Target, the Sle1_047 protein from Streptomyces: MPMTDGDNTNTTQDTAAKRLRDLHDYYLKHPVTGPTARRAPTTSASAPLSLATLDHIQSSVREVAEQTLAANPDAGRAPSRADAVYDWCRQQTEHADEIAQQRLESIEYRHYLEHAIRAGDTKVVRRHRCPSCGTAGLLWQQAMGRATCVNLHCARRNGGLSRSWTLAYLAYEHVAANASLKECAT

Starting nanobody, numbered sequentially along its chain: QVQLVESGGGMVQPGGSLRLSCAASGFTSPFSIMSWVRRAPGKGPEWVSDIDLSFGTTYYADSVKGRFTISRDNAKNTLYLQMNSLKPEDTALYYCVKQEVIRGRATESWGQGTQVTVSS

Predicted structure:
Amino acid sequence: MPMTDGDNTNTTQDTAAKRLRDLHDYYLKHPVTGPTARRAPTTSASAPLSLATLDHIQSSVREVAEQTLAANPDAGRAPSRADAVYDWCRQQTEHADEIAQQRLESIEYRHYLEHAIRAGDTKVVRRHRCPSCGTAGLLWQQAMGRATCVNLHCARRNGGLSRSWTLAYLAYEHVAANASLKECAT
Amino acid sequence: QVQLVESGGGMVQPGGSLRLSCAASGFTSPFSIMSWVRRAPGKGPEWVSDIDLSFGTTYYADSVKGRFTISRDNAKNTLYLQMNSLKPEDTALYYCVKQEVIRGRATESWGQGTQVTVSS
């Protein structure tokens, strides 16, 4: 008989913190035993077992901590939990100027995209419109490390070259759009 | 208006080195990415390397990793591409590209390109 499966799942948002927590939990359950990534190719997203995934997690936390201290030199110690770093950054920099807050927001959103792609979810870029032509459905190009516009008219306007965008650029544009919405609401 | 001027291209033998430069003029936003893009004969464009001007984070295509280094000189507003151990496959027209957000507007600027030719 069902005891209650709870309803704590109805408010969880898809965030950088959640994606980092998912990566971290996956890494803990599949610890690295050495440079043998080819030894476990079939069971799951075994590619995240590499030292590259651990390095990604550590580099992400370090970047947020460094940029938090740059915006607020009096910031306290960063939390021990990796996924808590984004809330800590927000709390420590709530009084920073608008440019500093936009920089920190762009880091958080870029990390959201990077964490998702590291976990194999490349569809996160499909929700973005091409910054140049506005066509929805950017396509992640793993070999390029960029999100590519699929609109042929956009490519013709660019000398026949498909336009592509880094995750950092998409994050800057995302933050700029949110700033415009806040301005209109006030 | 941002203008980008590339230089440093030329002919070199396999195994040689070149350093490309891209001088940027005009207003520069801290919210920008600079890149090197190459177009080899008969091939589509390849994004070779990127640098985030705010954080210094870099990216390299697998085909150039370990051989090419992107860098910048903030004082001179200049982007560099150091190309070592050059191969015939590196022969291409190399463009400097800047993508930036200025006051909520996305912009993209391209240089005219500089030719790199690697042959015996």

All structures and binding effects below were predicted by computation, and none was measured.

## Trial 1

The F31Y/Y59R/E108V mutant looked like a step backward in predicted binding. Binder Phe31 had rested on target Arg103 and Tyr172, Tyr59 had hydrogen-bonded to the target backbone, and Glu108 had formed a salt bridge with target Arg163. Valine cannot keep that bridge, but the variant could not be placed reliably, leaving the cause uncertain.

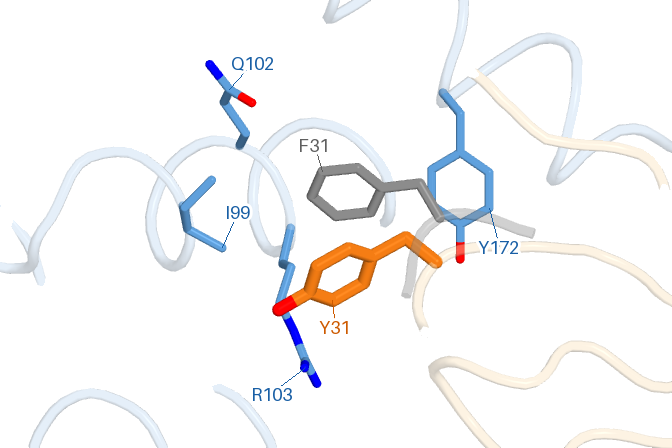
F31Y overlaid on the earlier pose, with the old side chain gray, the new one orange, and target residues including Arg103 and Tyr172 blue. The close-ups each come from a single predicted structure, whose polar contacts are dashed; some don't hold up in repeat predictions, and the text doesn't count them.

## Trial 2

With I33T/S54N/T58I, predicted binding weakened. Binder Ile33 had packed against target Tyr169, and Ser54 had hydrogen-bonded to target Tyr172, while Thr58 had no stable partner. No dependable structure emerged to show which change mattered.

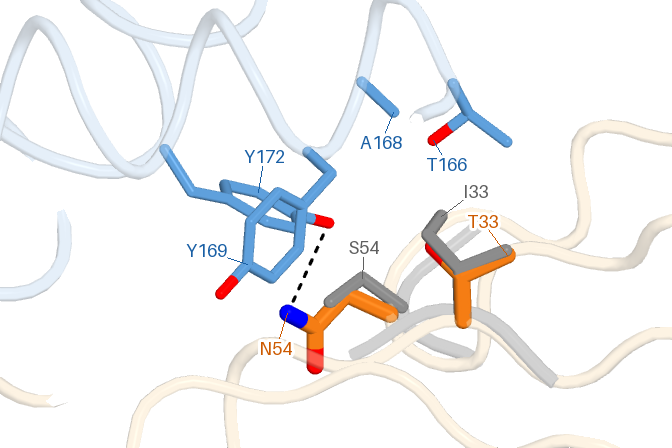
I33T/S54N near target Tyr169 and Tyr172.

## Trial 3

When S32D/E100M/A106M was introduced into the working design, modelled binding declined. Binder Ser32 had grazed target Tyr172, Glu100 had bonded through its backbone to target Tyr169, and Ala106 had sat against target Pro131 and Tyr169. Methionine may have crowded the alanine's site, although the new geometry was uncertain.

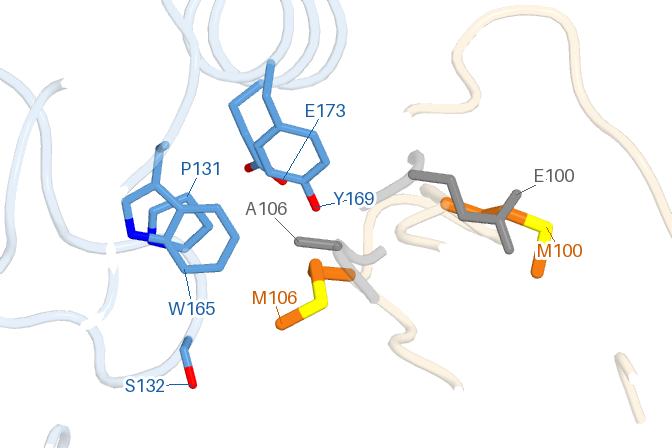
E100M/A106M near target Pro131, Trp165 and Tyr169.

## Trial 4

The D50I/Y59T/Q99N mutant was a predicted setback and had no reliable pose. Binder Asp50 had formed a salt bridge with target Arg146, and Gln99 had hydrogen-bonded to that arginine and the backbone of target Ser164. Removing the charge, shortening the amide and losing the binder's Tyr59 ring could each have contributed.

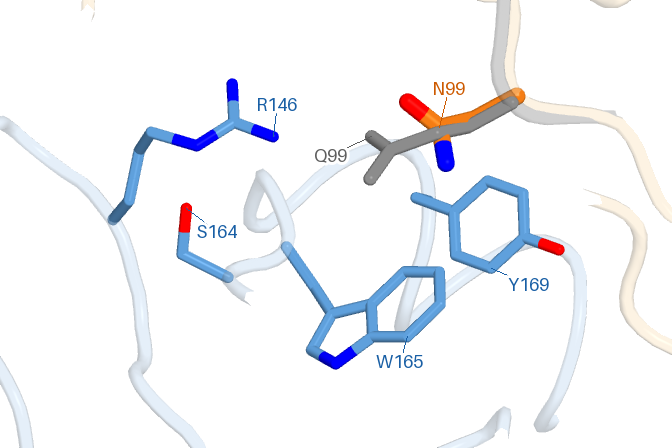
Q99N overlaid on the earlier pose, near target Arg146 and Ser164.

## Trial 5

With S54F, computed binding weakened. The substitution removed the hydroxyl of binder Ser54, a residue that had hydrogen-bonded to target Tyr172. That bond may have mattered in this background, but the phenylalanine could not be located with confidence.

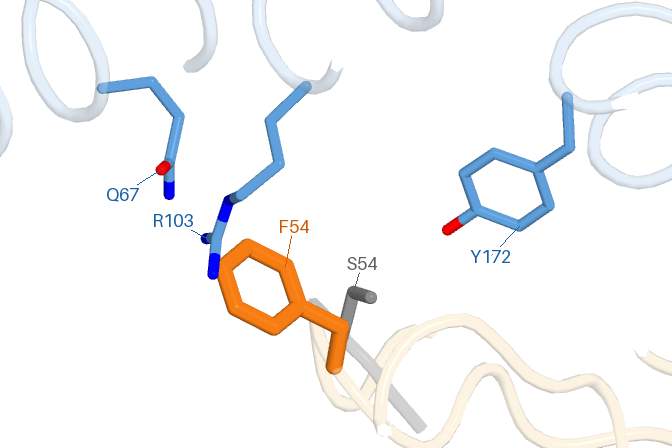
S54F overlaid on the earlier pose, near target Arg103 and Tyr172.

## Trial 6

When S32I/E100K was introduced, predicted binding declined, and the starting sequence remained the working design. Binder Ser32 had made only marginal contact, and Glu100 had engaged target Tyr169 through its backbone. Neither those contacts nor the poorly defined new pose explained the loss.

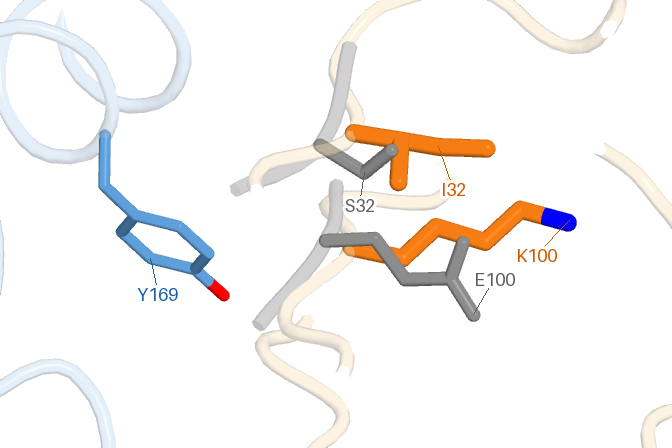
S32I/E100K with target Tyr169.

## Trial 7

The F55H/G56N/V101S mutant looked like a large improvement in predicted binding and became the working design. In CDR2, His55 kept the phenylalanine's contacts with target Gln67, Arg103 and Ile107, while position 56 still had no stable partner. In CDR3, valine's packing against target Tyr169 and Tyr172 gave way to serine's light contact with Tyr169 and Glu173. A small polar residue may have suited that acidic neighbour, but no substitution could be credited alone.

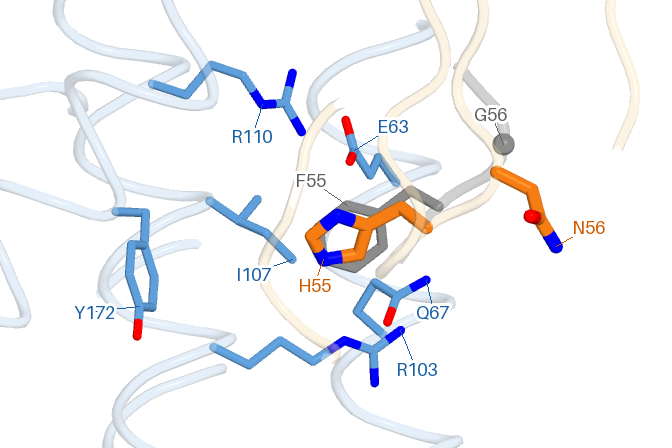
F55H/G56N near target Gln67, Arg103 and Ile107.

## Trial 8

With D50E/H55Y/E108R, predicted binding weakened sharply, and the pose became unreliable. Binder Glu108 had paired with target Arg163, so an arginine there was probably repelled. Lengthening the acid that faced target Arg146, or enlarging the ring against target Ile107, may have added strain.

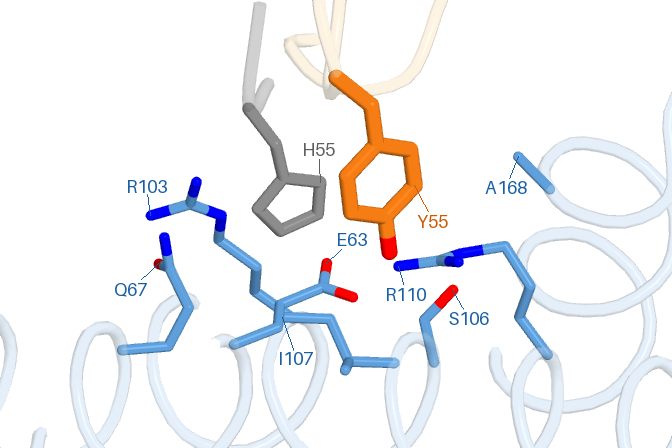
H55Y near target Gln67, Arg103 and Ile107.

## Trial 9

When H55F/S101V was introduced, modelled binding declined steeply, with no trustworthy pose. This reversal left only G56N from trial 7, suggesting that the earlier gain required binder His55, Ser101 or both.

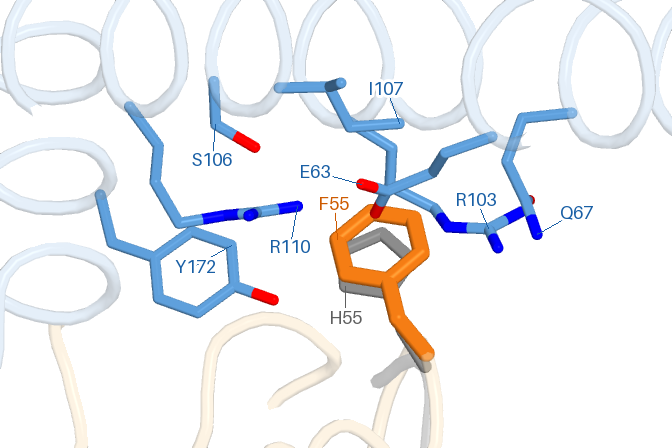
H55F near target Gln67, Arg103 and Ile107.

## Trial 10

The S54F mutant was a predicted improvement and was carried forward. In the working design, binder Ser54 had made a backbone hydrogen bond to target Arg103 and no longer bonded to target Tyr172. Phenylalanine packed against both. The contrast with trial 5 suggested that the ring paid off once the serine side chain was dispensable.

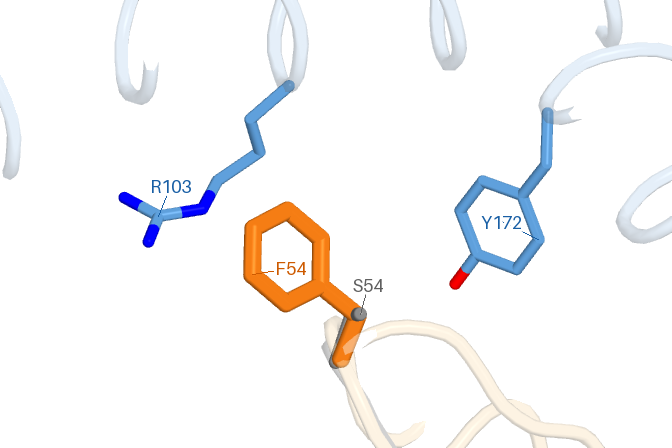
S54F with target Arg103 and Tyr172.

## Trial 11

With D52E/Q99R, computed binding weakened greatly. Binder Asp52 had hydrogen-bonded to target Tyr172, and Gln99 had linked target Arg146 and Ser164 while lying against Trp165 and Tyr169. The new pose was uncertain, but a longer, positive side chain beside target Arg146 was a plausible liability.

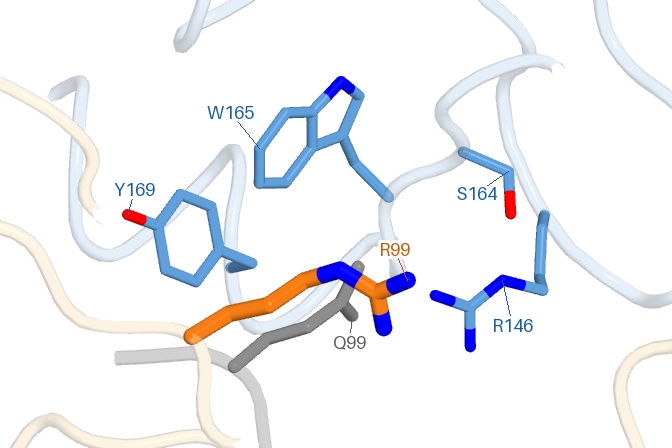
Q99R near target Arg146, Ser164, Trp165 and Tyr169.

## Trial 12

When I33S/H55F was introduced, predicted binding improved, and both substitutions were kept. Binder position 55 moved from target Arg103, Ile107 and Tyr172 to Ser106, Ile107, Arg110 and Ala168. In CDR1, position 33 lost contact with target Tyr169, while Phe31 gained that residue and Ala168. The smaller serine may have let the binder's rings resettle, outweighing lost hydrogen bonds from binder Asp52 and Thr57 to target Tyr172 and Glu63, respectively.

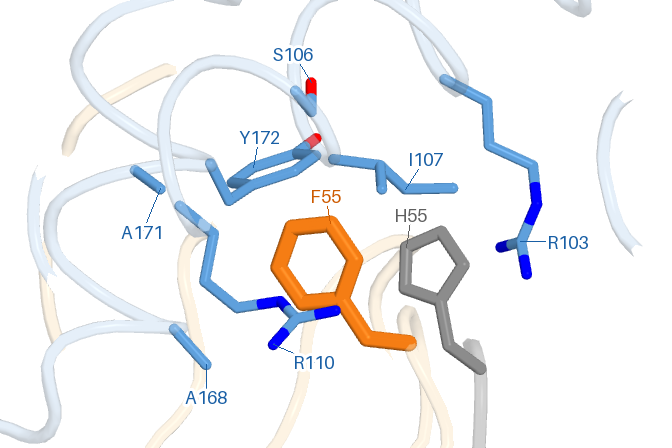
H55F near target Ser106, Ile107, Arg110 and Ala168.

## Trial 13

The L53T/T58I mutant looked like a step forward in modelled binding and became the working design. Neither CDR2 position made lasting contact with the target before or after. Binder Ser101 gained packing against target Glu173, so the benefit was presumably indirect.

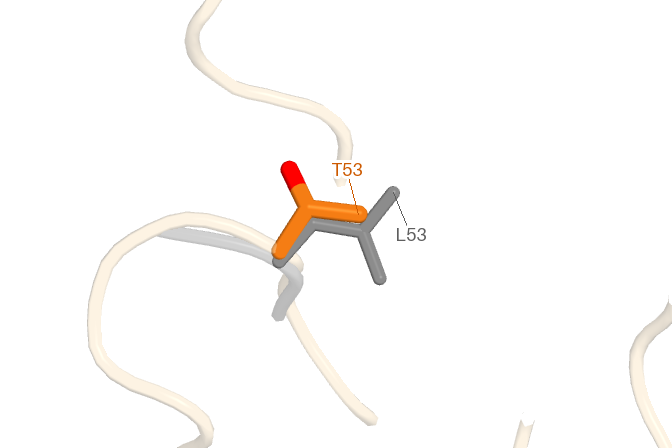
L53T, with no target residue close enough to draw.

## Trial 14

With E100V, predicted binding held steady, and the substitution was not adopted. Valine preserved the backbone hydrogen bond to target Tyr169, consistent with the main chain doing the work at this CDR3 position.

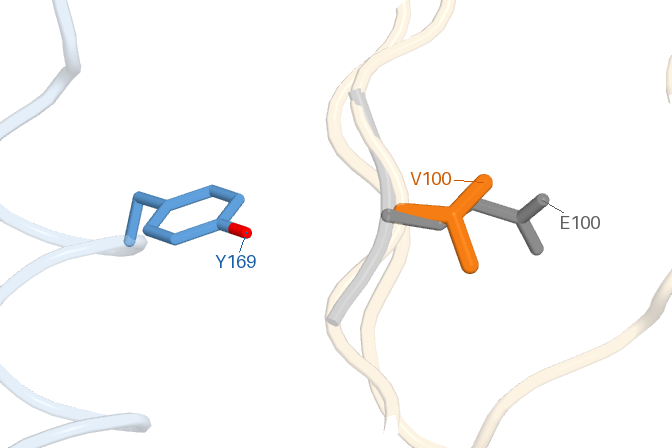
E100V with target Tyr169.

## Trial 15

When P30A/F55L/T57S was introduced, computed binding stayed about level, leaving the working design unchanged. Binder Leu55 kept the phenylalanine's partners, suggesting that aromaticity was unnecessary, and Ala30 brushed target Tyr172 as proline had. Binder Ser57 gained a hydrogen bond to target Arg110, but binder Tyr59 lost one to target Ala143.

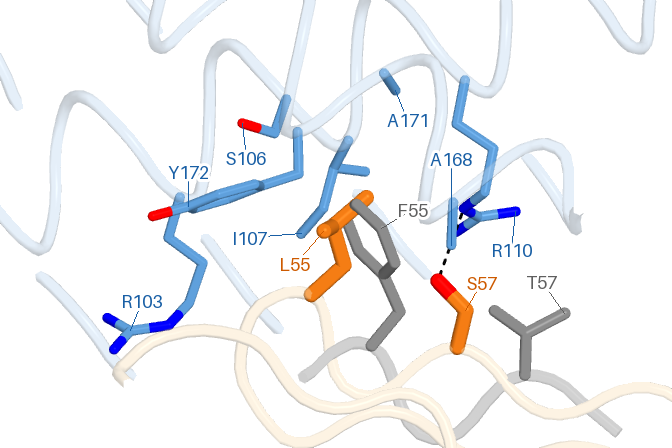
F55L/T57S near target Ile107, Arg110 and Ala168.

## Trial 16

The F54N/I102R mutant was a predicted step backward. Binder Phe54 had packed against target Arg103, Ser106 and Tyr172, whereas asparagine only grazed Arg103. Binder Phe55 also lost target Arg110 and Ala168. Because binder position 102 had no stable contact in either form, losing the ring was the likelier cause.

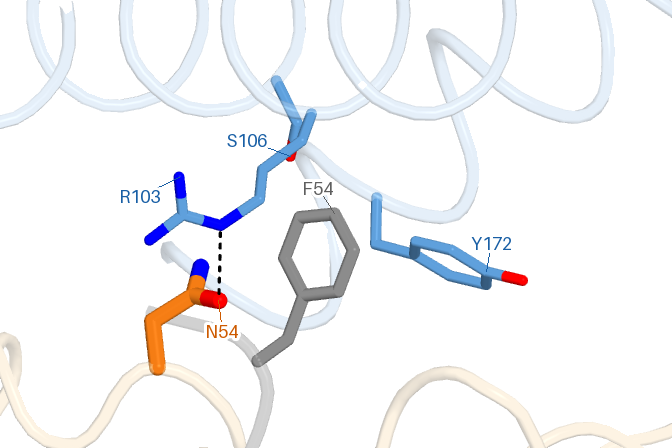
F54N near target Arg103, Ser106 and Tyr172.

## Trial 17

With Y59I/Q99W/S101N, modelled binding weakened severely. Binder Ile59 touched target Thr166 but lacked tyrosine's hydrogen bonds to the target backbone at Ala143 and Met144. Binder Trp99 kept only target Trp165, and binder Asn101 retained a hydrogen bond to target Glu173 without serine's packing. The backbone bond from binder Glu100 to target Tyr169 also disappeared, so several losses probably combined.

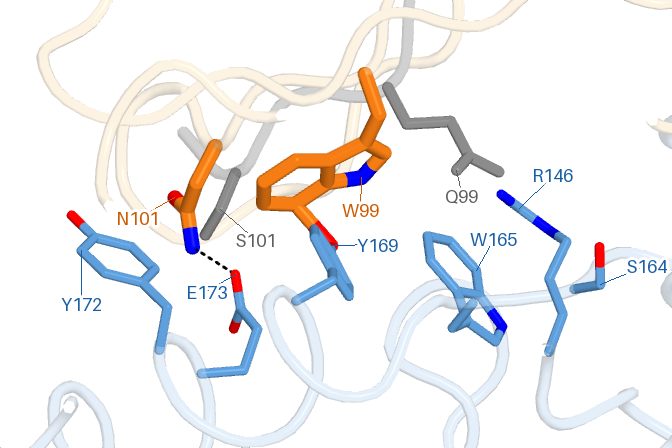
Q99W/S101N near target Arg146, Trp165, Tyr169 and Glu173.

## Trial 18

When S33I/F54A/S101L was introduced, predicted binding declined sharply. Binder Ile33 packed against target Tyr169 and Tyr172, apparently displacing binder Phe31 from target Ala168 and Tyr169. Binder Ala54 reached only target Arg103, and Leu101 kept serine's packing partners but lost its hydrogen bond to target Glu173. New hydrogen bonds from binder Trp47 and Asp52 evidently did not compensate.

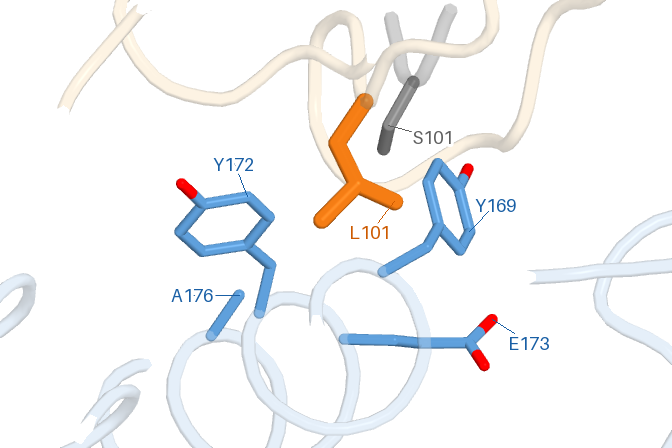
S101L near target Tyr169, Tyr172 and Glu173.

## Final design and target preferences

The best design came from trial 13, carried I33S/L53T/S54F/G56N/T58I/V101S, and was predicted to bind far better than the starting nanobody.

Final sequence: QVQLVESGGGMVQPGGSLRLSCAASGFTSPFSSMSWVRRAPGKGPEWVSDIDTFFNTIYYADSVKGRFTISRDNAKNTLYLQMNSLKPEDTALYYCVKQESIRGRATESWGQGTQVTVSS

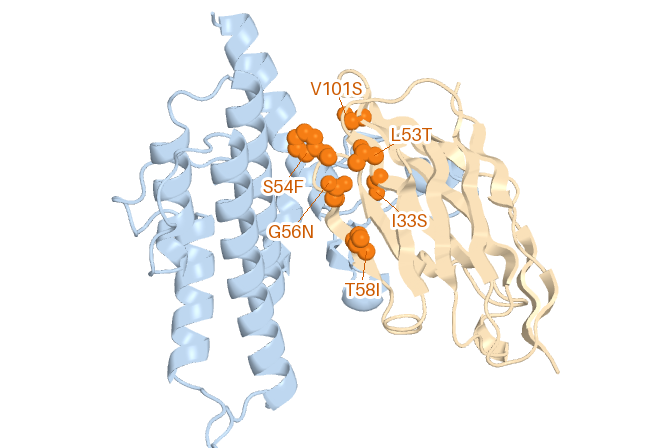
The final complex, with the target pale blue, the binder pale orange and side chains that differ from the start as orange spheres.

The predictions favored keeping the binder's polar anchors: acidic Asp50 and Glu108 opposite target Arg146 and Arg163, the Gln99 amide between target Arg146 and Ser164, and Tyr59 along the target backbone at Ala143 and Met144. Every variant that altered an anchor fared worse, although none was changed alone. Framework Pro45 and Trp47 added packing against target Leu161 and Met144, respectively.

Against the target's helices, the predictions favored binder rings at 31 and 54, a hydrophobic phenylalanine or leucine at 55, and small serines at 33 and 101, the last hydrogen-bonded to target Glu173. Binder position 100 worked through its backbone and tolerated valine. These preferences depended on context, since Phe54 helped only after other loop substitutions. The disfavored combinations placed positive charge beside the target's arginines, resized the anchors, stripped the ring from binder position 54 or restored bulk at 33 and 101.